The target is a BC1872 family protein from Paenibacillus oleatilyticus, possibly a single domain of it.

Target sequence: MNEQQVRDMKPGRELDALVAKAMGWTNFSPIDPNCDHAVGVDGYRRNFALDPSDGKQKPFPLYSTDISAAWEVVEKFPLSIIERTEIFVGEVTYTITIYPRSDSDAFYTESSREFPHAVCLAALLALRGEEQQ

Starting binder sequence: MKKKIRTKDVIIRKNGKNYDVLFIYDADTDELIEARIQPPDDPDQEEVVEIIFKYIKRSGIRSEDLTIRFGDEKYDRYISKKLN

Predicted starting complex, target first:
Amino acid sequence: MNEQQVRDMKPGRELDALVAKAMGWTNFSPIDPNCDHAVGVDGYRRNFALDPSDGKQKPFPLYSTDISAAWEVVEKFPLSIIERTEIFVGEVTYTITIYPRSDSDAFYTESSREFPHAVCLAALLALRGEEQQ
Amino acid sequence: MKKKIRTKDVIIRKNGKNYDVLFIYDADTDELIEARIQPPDDPDQEEVVEIIFKYIKRSGIRSEDLTIRFGDEKYDRYISKKLN
């Protein structure tokens, strides 16, 4: 998935799953964009993965829509700058800049009308950019 | 006549700690005239100020004579050297 494809992602479980993978979650069940999670008959699960903190299958967090989950992502990085801009007619934009390493000036900036969404976009770009050097 | 101001709030999240930065602009010139930071009396003030200067420079924000305050206390160790 390239940089533009990341920037075009909307809040939702597909974006949450990418962020969860970056946060160390593994063994993903199928992704269902229409629910937070589901447990079907005979173990059919949707939006579950293995939590690295305790090794249990759980619903992965709603990183792109839940403010508390988004803060977990911010806390992964040593430095972030969070801007809230309201220009006209109550239109608010959140701009998130992430500095993924304390020994580098590299940074990644993304904006959205939703704070958790902007965090997820900036974080994914930061982690992909550091992998590609 | 009193100077008209415009403000902007920014959060700098550094190593698990939030710094609330209030940017104060001259509304007529759109120049940044003050950055006021909470909390006051922080041991990492120099590093926070360096982050603010990098943010100002990267963002293209105009500032001829910037005052930086932690709480009500003026920070003056590096201001003139970094802006001039």

Every structure and effect described here comes from computational prediction, and no binding was measured.

## Step 1: Position 51

Is the I51->F variant predicted to bind the target less well than its parent, the starting binder?

Yes, far less well. I51, in the binder's first helix, rests against L79 on a target strand. With phenylalanine there, the prediction cannot place the binder with confidence. The ring may be too bulky for a space that suits isoleucine, though there is no reliable structure to confirm this. The parent keeps I51.

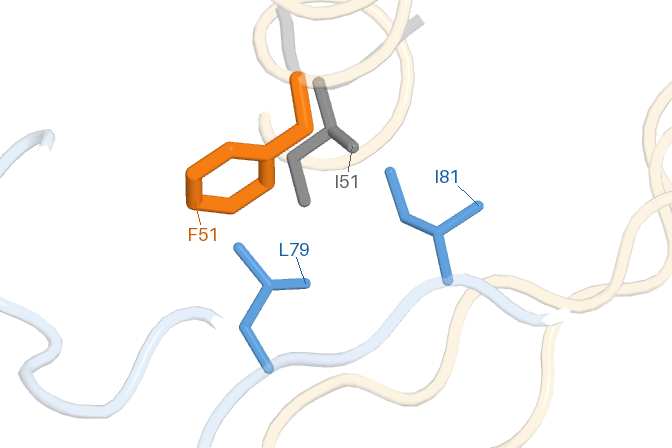
I51->F beside target L79 and I81, with the old side chain gray, the new one orange and the target's residues blue. These views use one predicted model apiece and draw its polar contacts as dashes; a bond that most other predictions lack is treated as absent in the text.

## Step 2: Position 55

What does Y55->H, in the same helix, do to predicted affinity?

It raises it greatly. Y55 lies against target I81 and E83 and hydrogen-bonds to E83. Histidine keeps the I81 contact and the hydrogen bond, but no longer packs against E83. Nearby, binder R58 gains packing, a salt bridge and a hydrogen bond with target D105, the last to its backbone. The smaller ring may let the helix settle more comfortably while still serving the carboxylate of E83. This variant becomes the parent.

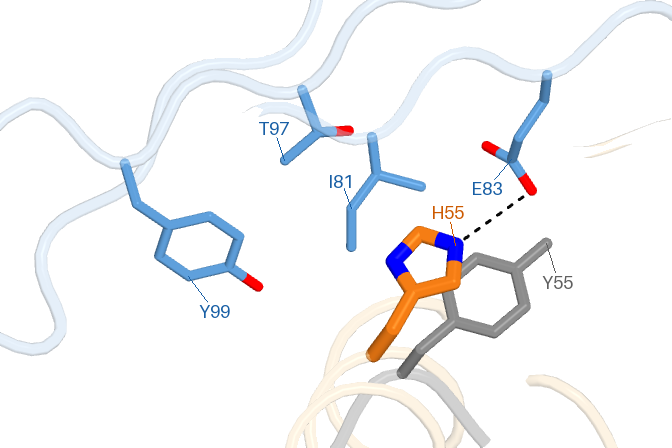
Y55->H with target I81, E83, T97 and Y99.

## Step 3: Position 55

Might H55->V be expected to weaken binding?

Yes, much poorer binding is expected. Valine makes no lasting contact with the target, so both the I81 packing and the E83 hydrogen bond disappear. Binder K14 now leans on target L79, which evidently does not compensate. Valine is probably too short to reach across, and its side chain cannot form hydrogen bonds. H55 stays.

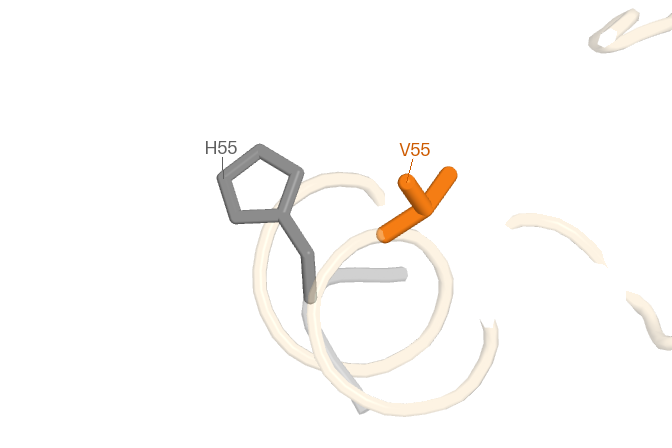
H55->V, with the old binder laid onto the new pose and no target residue near enough to draw.

## Step 4: Position 14

Would K14->L make the binder better or worse in the prediction?

Neither, to any clear degree. K14, on the binder's first strand, only grazes target P78 and L79. Leucine does pack against L79, a reasonable pairing of hydrophobic side chains, but the added contact seems to count for little. The parent keeps K14.

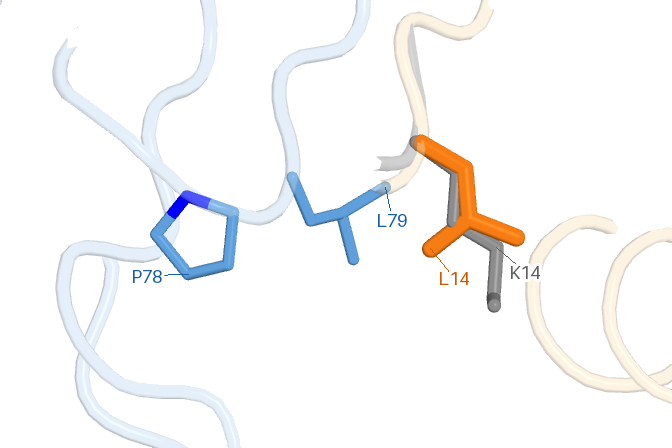
K14->L next to target P78 and L79.

## Step 5: Position 16

Is the G16->A variant predicted to be a poorer binder than the parent?

Yes, it is poorer. G16 sits in the loop after the first strand and brushes target E75. Alanine has no consistent target contact, and binder R13 loses its packing against target V74. Glycine can take backbone shapes that are difficult for other residues, so the added methyl group may strain the loop and shift its neighbors. G16 is retained.

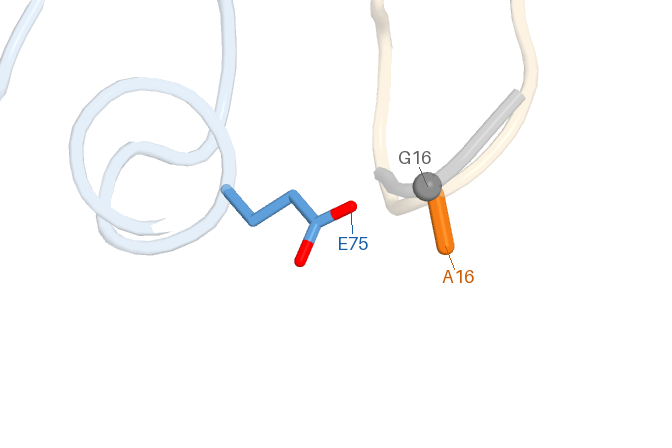
G16->A near target E75.

## Step 6: Position 58

How does R58->S affect predicted affinity?

It leaves it about where it was. From the first helix, R58 reaches target Y99, D105 and F107, with a salt bridge to D105 and a hydrogen bond to its backbone. Serine gives up D105, but touches F107 and hydrogen-bonds to Y99. New packing also appears from binder I11 to target W71, K54 to Y99, and H55 to E83. Either these gains offset the loss, or the arginine's bonds matter less than they seem to. The parent is unchanged.

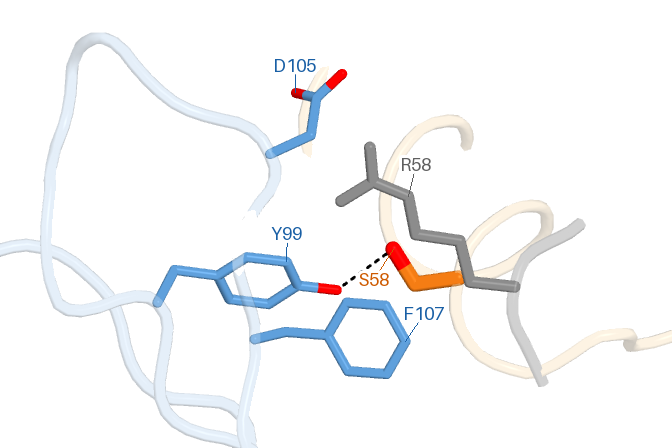
R58->S with target Y99, D105 and F107.

## Step 7: Position 58

Should R58->Q be expected to bind more poorly?

No, binding should be similar. Glutamine also lets go of target D105, while hydrogen-bonding to Y99 and packing against Y99 and F107. Binder K54 again picks up Y99. Polar side chains of quite different lengths can apparently serve here without a positive charge. R58 remains in the parent.

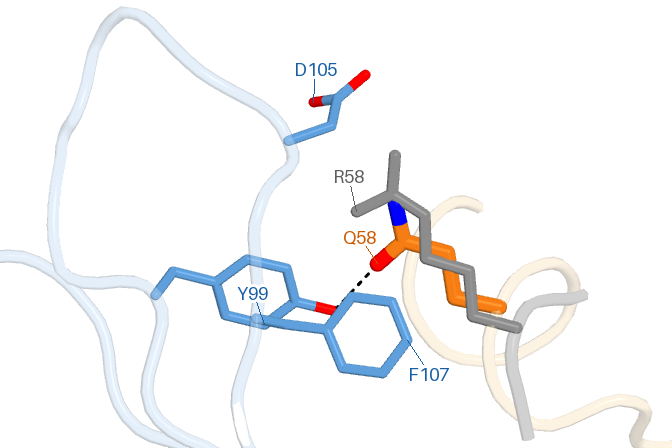
R58->Q among target Y99, D105 and F107.

## Step 8: Position 8

Hypothetically, would K8->L strengthen or weaken binding?

It is predicted to weaken it. K8, on the first strand, lies against target E83 and forms a salt bridge with it. Leucine loses both interactions and rests on target T85 instead. The likely cost is that a hydrocarbon side chain offers no polar partner to this acidic, hydroxyl-bearing stretch of the target strand. K8 is kept.

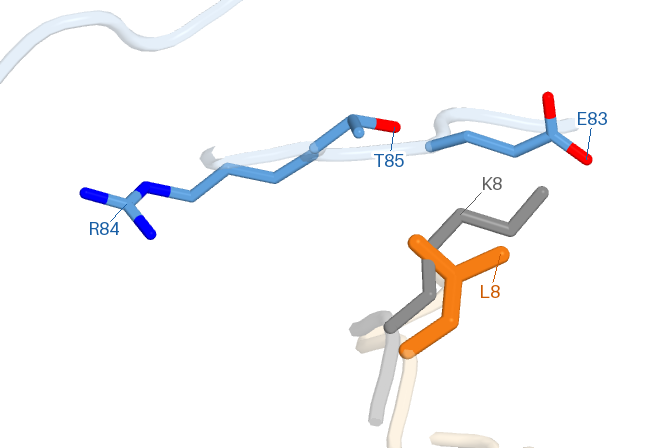
K8->L alongside target E83, R84 and T85.

## Step 9: Position 13

Does the R13->P variant have lower predicted affinity than the parent?

Yes, it does. R13, on the first strand, packs against target W71 and V74, forms a salt bridge with E75, and pairs backbone to backbone with S80. Proline touches W71, S80 and I82, but loses V74, the salt bridge and the backbone bond.

Binder N15 also loses its backbone bond to target P78, although K14 gains a hydrogen bond to that backbone and K54 gains contact with Y99. Proline has no backbone NH to donate, so disrupted strand pairing is the probable cause. The mutation is dropped.

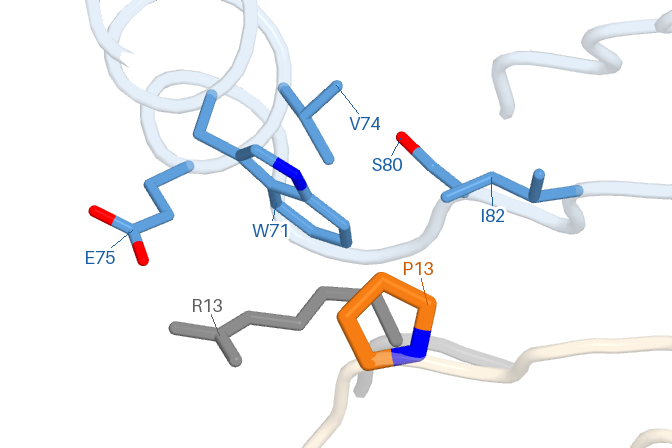
R13->P with target W71, V74, E75, S80 and I82.

## Step 10: Position 13

What does R13->M do to modelled affinity?

It leaves it essentially alone. Methionine preserves the backbone bond to target S80 and lies against W71, V74 and E75. Binder I11 gains contact with W71, and K54 with Y99. The E75 salt bridge is gone at no evident cost, which suggests that strand pairing matters more here than charge. The parent still carries R13.

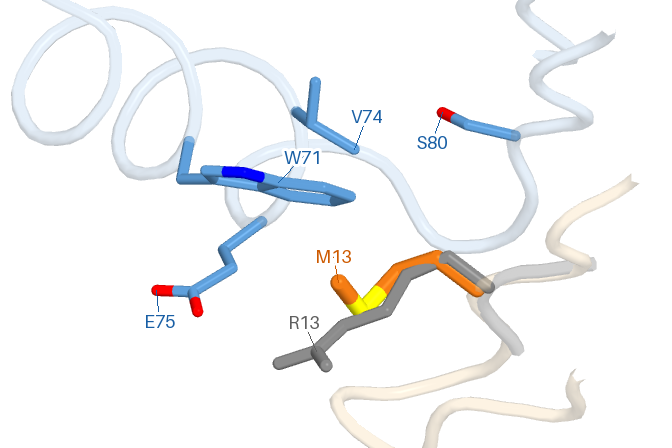
R13->M against target W71, V74, E75 and S80.

## Step 11: Position 13

Might the R13->N variant be expected to bind the target more poorly?

No, it should bind better. Asparagine gives up the E75 salt bridge but keeps the S80 backbone bond and the packing on W71 and V74. Binder I11 and N18, the latter on the second strand, now both meet target W71.

A shorter side chain may let these neighbors close around the tryptophan. Methionine also brought in I11 without a benefit, so the N18 contact is the more distinctive change, though not a proven cause. This variant, carrying N13 and H55, becomes the parent.

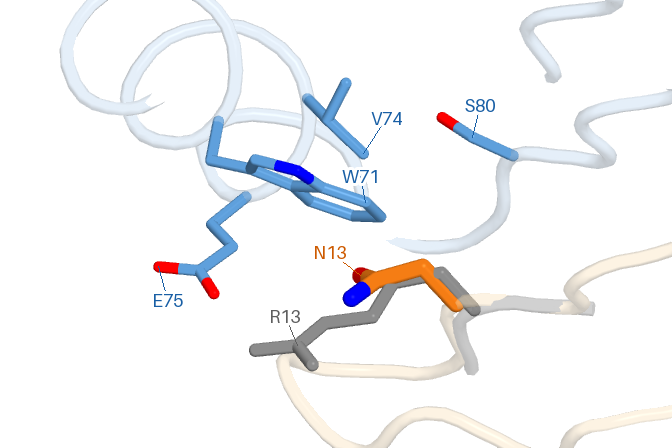
R13->N with target W71, V74, E75 and S80.

## Step 12: Position 54

Would K54->L be better or worse for predicted binding?

Worse. K54, on the first helix, forms a salt bridge with D105 in a target loop. Leucine trades this for packing against target Y99. The result suggests that the charge pair is worth more at this position than a hydrophobic contact. K54 stays.

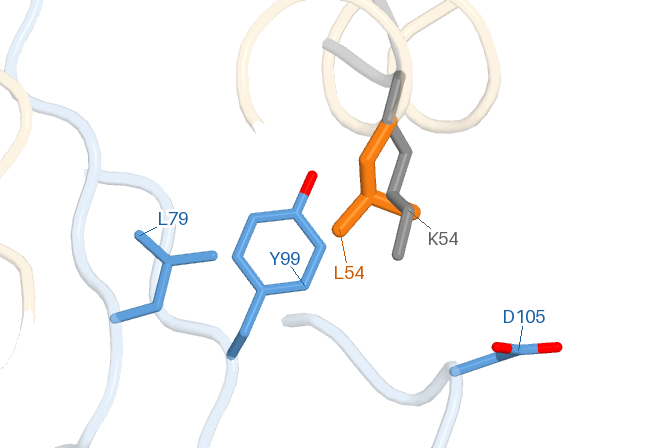
K54->L near target L79, Y99 and D105.

## Step 13: Position 8

Is the K8->Q variant predicted to bind less well than the parent?

No, the two are about equivalent. Glutamine loses lysine's packing and salt bridge with target E83, but hydrogen-bonds to T85. Elsewhere, binder R58 loses its packing on D105 and its hydrogen bond to that residue's backbone. Set beside the leucine result, this suggests that position 8 needs a polar interaction, which need not be a salt bridge. The parent keeps K8.

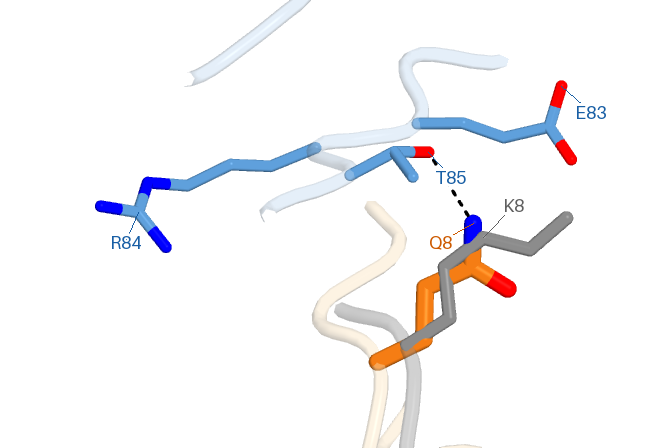
K8->Q beside target E83, R84 and T85.

## Step 14: Position 59

What effect does S59->M have on predicted affinity?

Little or none. S59, in the first helix, has no regular contact with the target, and the longer methionine only skims target T97 and T109. Binder H55 gains packing on T97, while R58 loses its hydrogen bond to the D105 backbone. Position 59 seems too peripheral for this extra reach to help. The mutation is not carried forward.

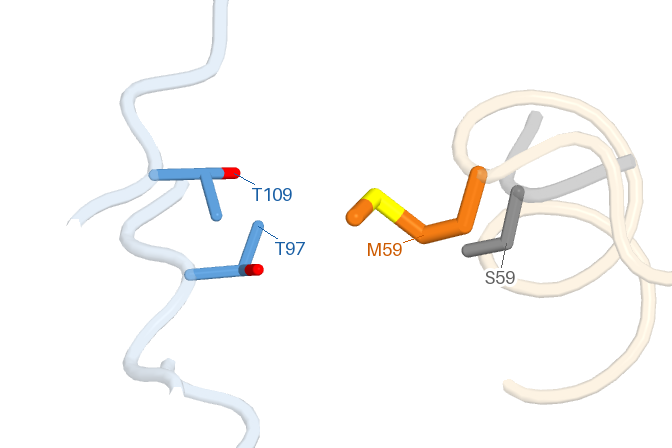
S59->M near target T97 and T109.

## Step 15: Position 58

Is poorer binding expected from R58->K?

No, binding should be much the same. Although lysine keeps the positive charge, it makes none of arginine's contacts with target D105, resting on T97 and F107 instead. Every residue tried here touches F107, and none of the replacements needs D105 to match its parent. R58 is retained.

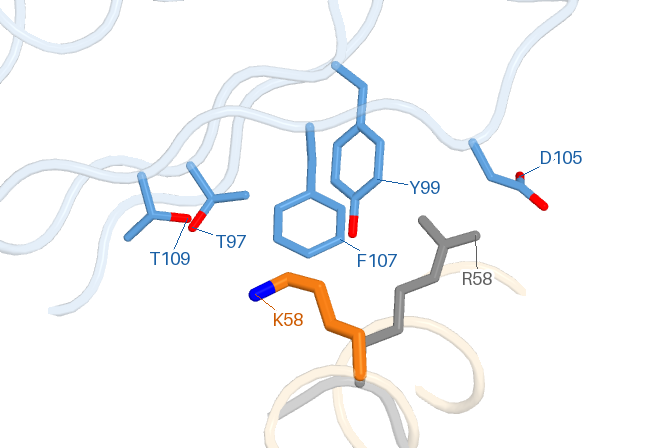
R58->K with target T97, Y99, D105, F107 and T109.

## Step 16: Position 55

In the prediction, would H55->I help binding or hurt it?

It would hurt it. Isoleucine still packs against target I81, and binder I12 joins it there, but the hydrogen bond to E83 is lost. Binder R58 also releases D105, a loss that was tolerated in other steps.

The missing E83 bond is therefore the likelier cause. Isoleucine's hold on I81 may explain why its predicted penalty is milder than valine's. Tyrosine makes both contacts too, so histidine's advantage probably involves size and fit as well. H55 stays.

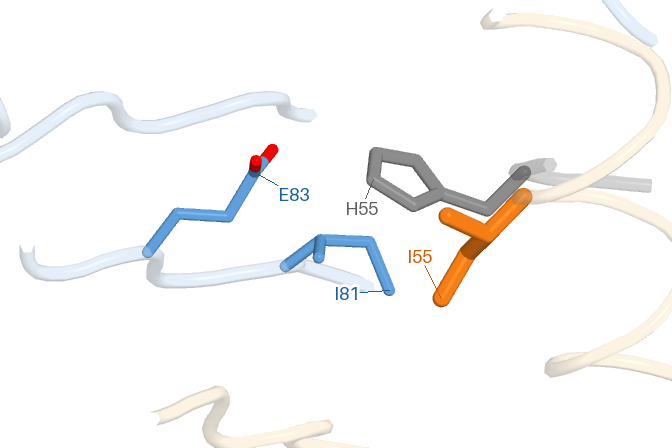
H55->I with target I81 and E83.

## Step 17: Position 12

Is the I12->T variant predicted to be a weaker binder than the parent?

Yes, much weaker. I12, on the first strand, has only glancing contact with target L79, S80 and I81, yet with threonine the prediction finds no dependable arrangement of the complex. Such light contacts do not explain so large an effect. Isoleucine may help hold the pairing strand in shape or shield the hydrophobic surface beside it, jobs that a smaller, polar residue would do poorly. I12 is kept.

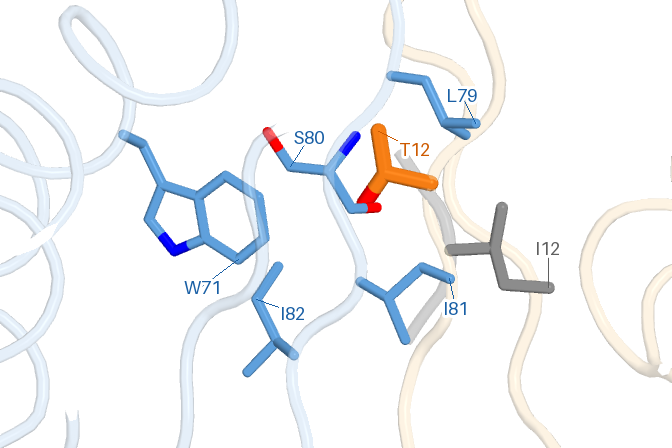
I12->T, with the variant laid onto the earlier design's pose, beside target W71, L79, S80, I81 and I82.

## The final design

The best design carries Y55->H and R13->N. It is predicted to bind far better than the starting binder, and its interface is modelled with confidence.

Final binder sequence: MKKKIRTKDVIINKNGKNYDVLFIYDADTDELIEARIQPPDDPDQEEVVEIIFKHIKRSGIRSEDLTIRFGDEKYDRYISKKLN

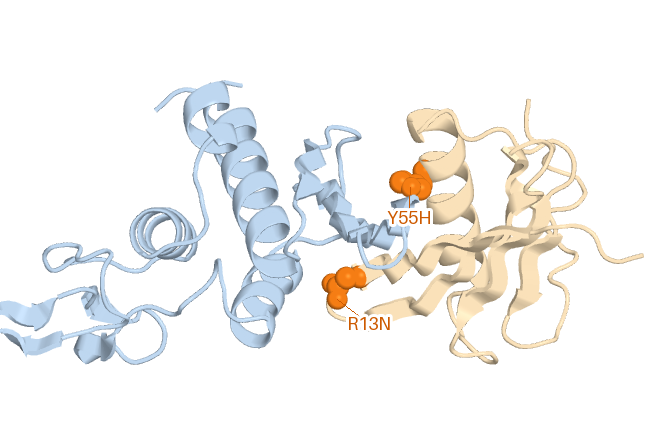
The whole final complex, with the target pale blue, the binder pale orange and the side chains that differ from the start as orange spheres.

## What the target wants from a binder

The predictions favor a binder strand that pairs with the target's own, with backbone bonds from binder D9, I11, N13 and N15 to target R84, I82, S80 and P78, respectively. Along it, they favor isoleucine at 12 and a compact asparagine at 13, with I11, N13 and N18 gathered around target W71. Glycine suits position 16 in the following loop. Position 8 appears to need a polar side chain, either lysine for target E83 or glutamine for T85.

On the helix, they favor isoleucine at 51 against target L79, lysine at 54 for D105, and histidine at 55, which both packs on I81 and hydrogen-bonds to E83. Position 58 accepts a range of polar residues that touch target F107, and extra hydrophobic contact from 14 or 59 brings no clear predicted gain.

The changes to avoid, by these predictions, are proline in the pairing strand, threonine at 12, alanine at 16, a bulky ring at 51, and purely aliphatic side chains in place of the polar contacts at 8, 54 and 55.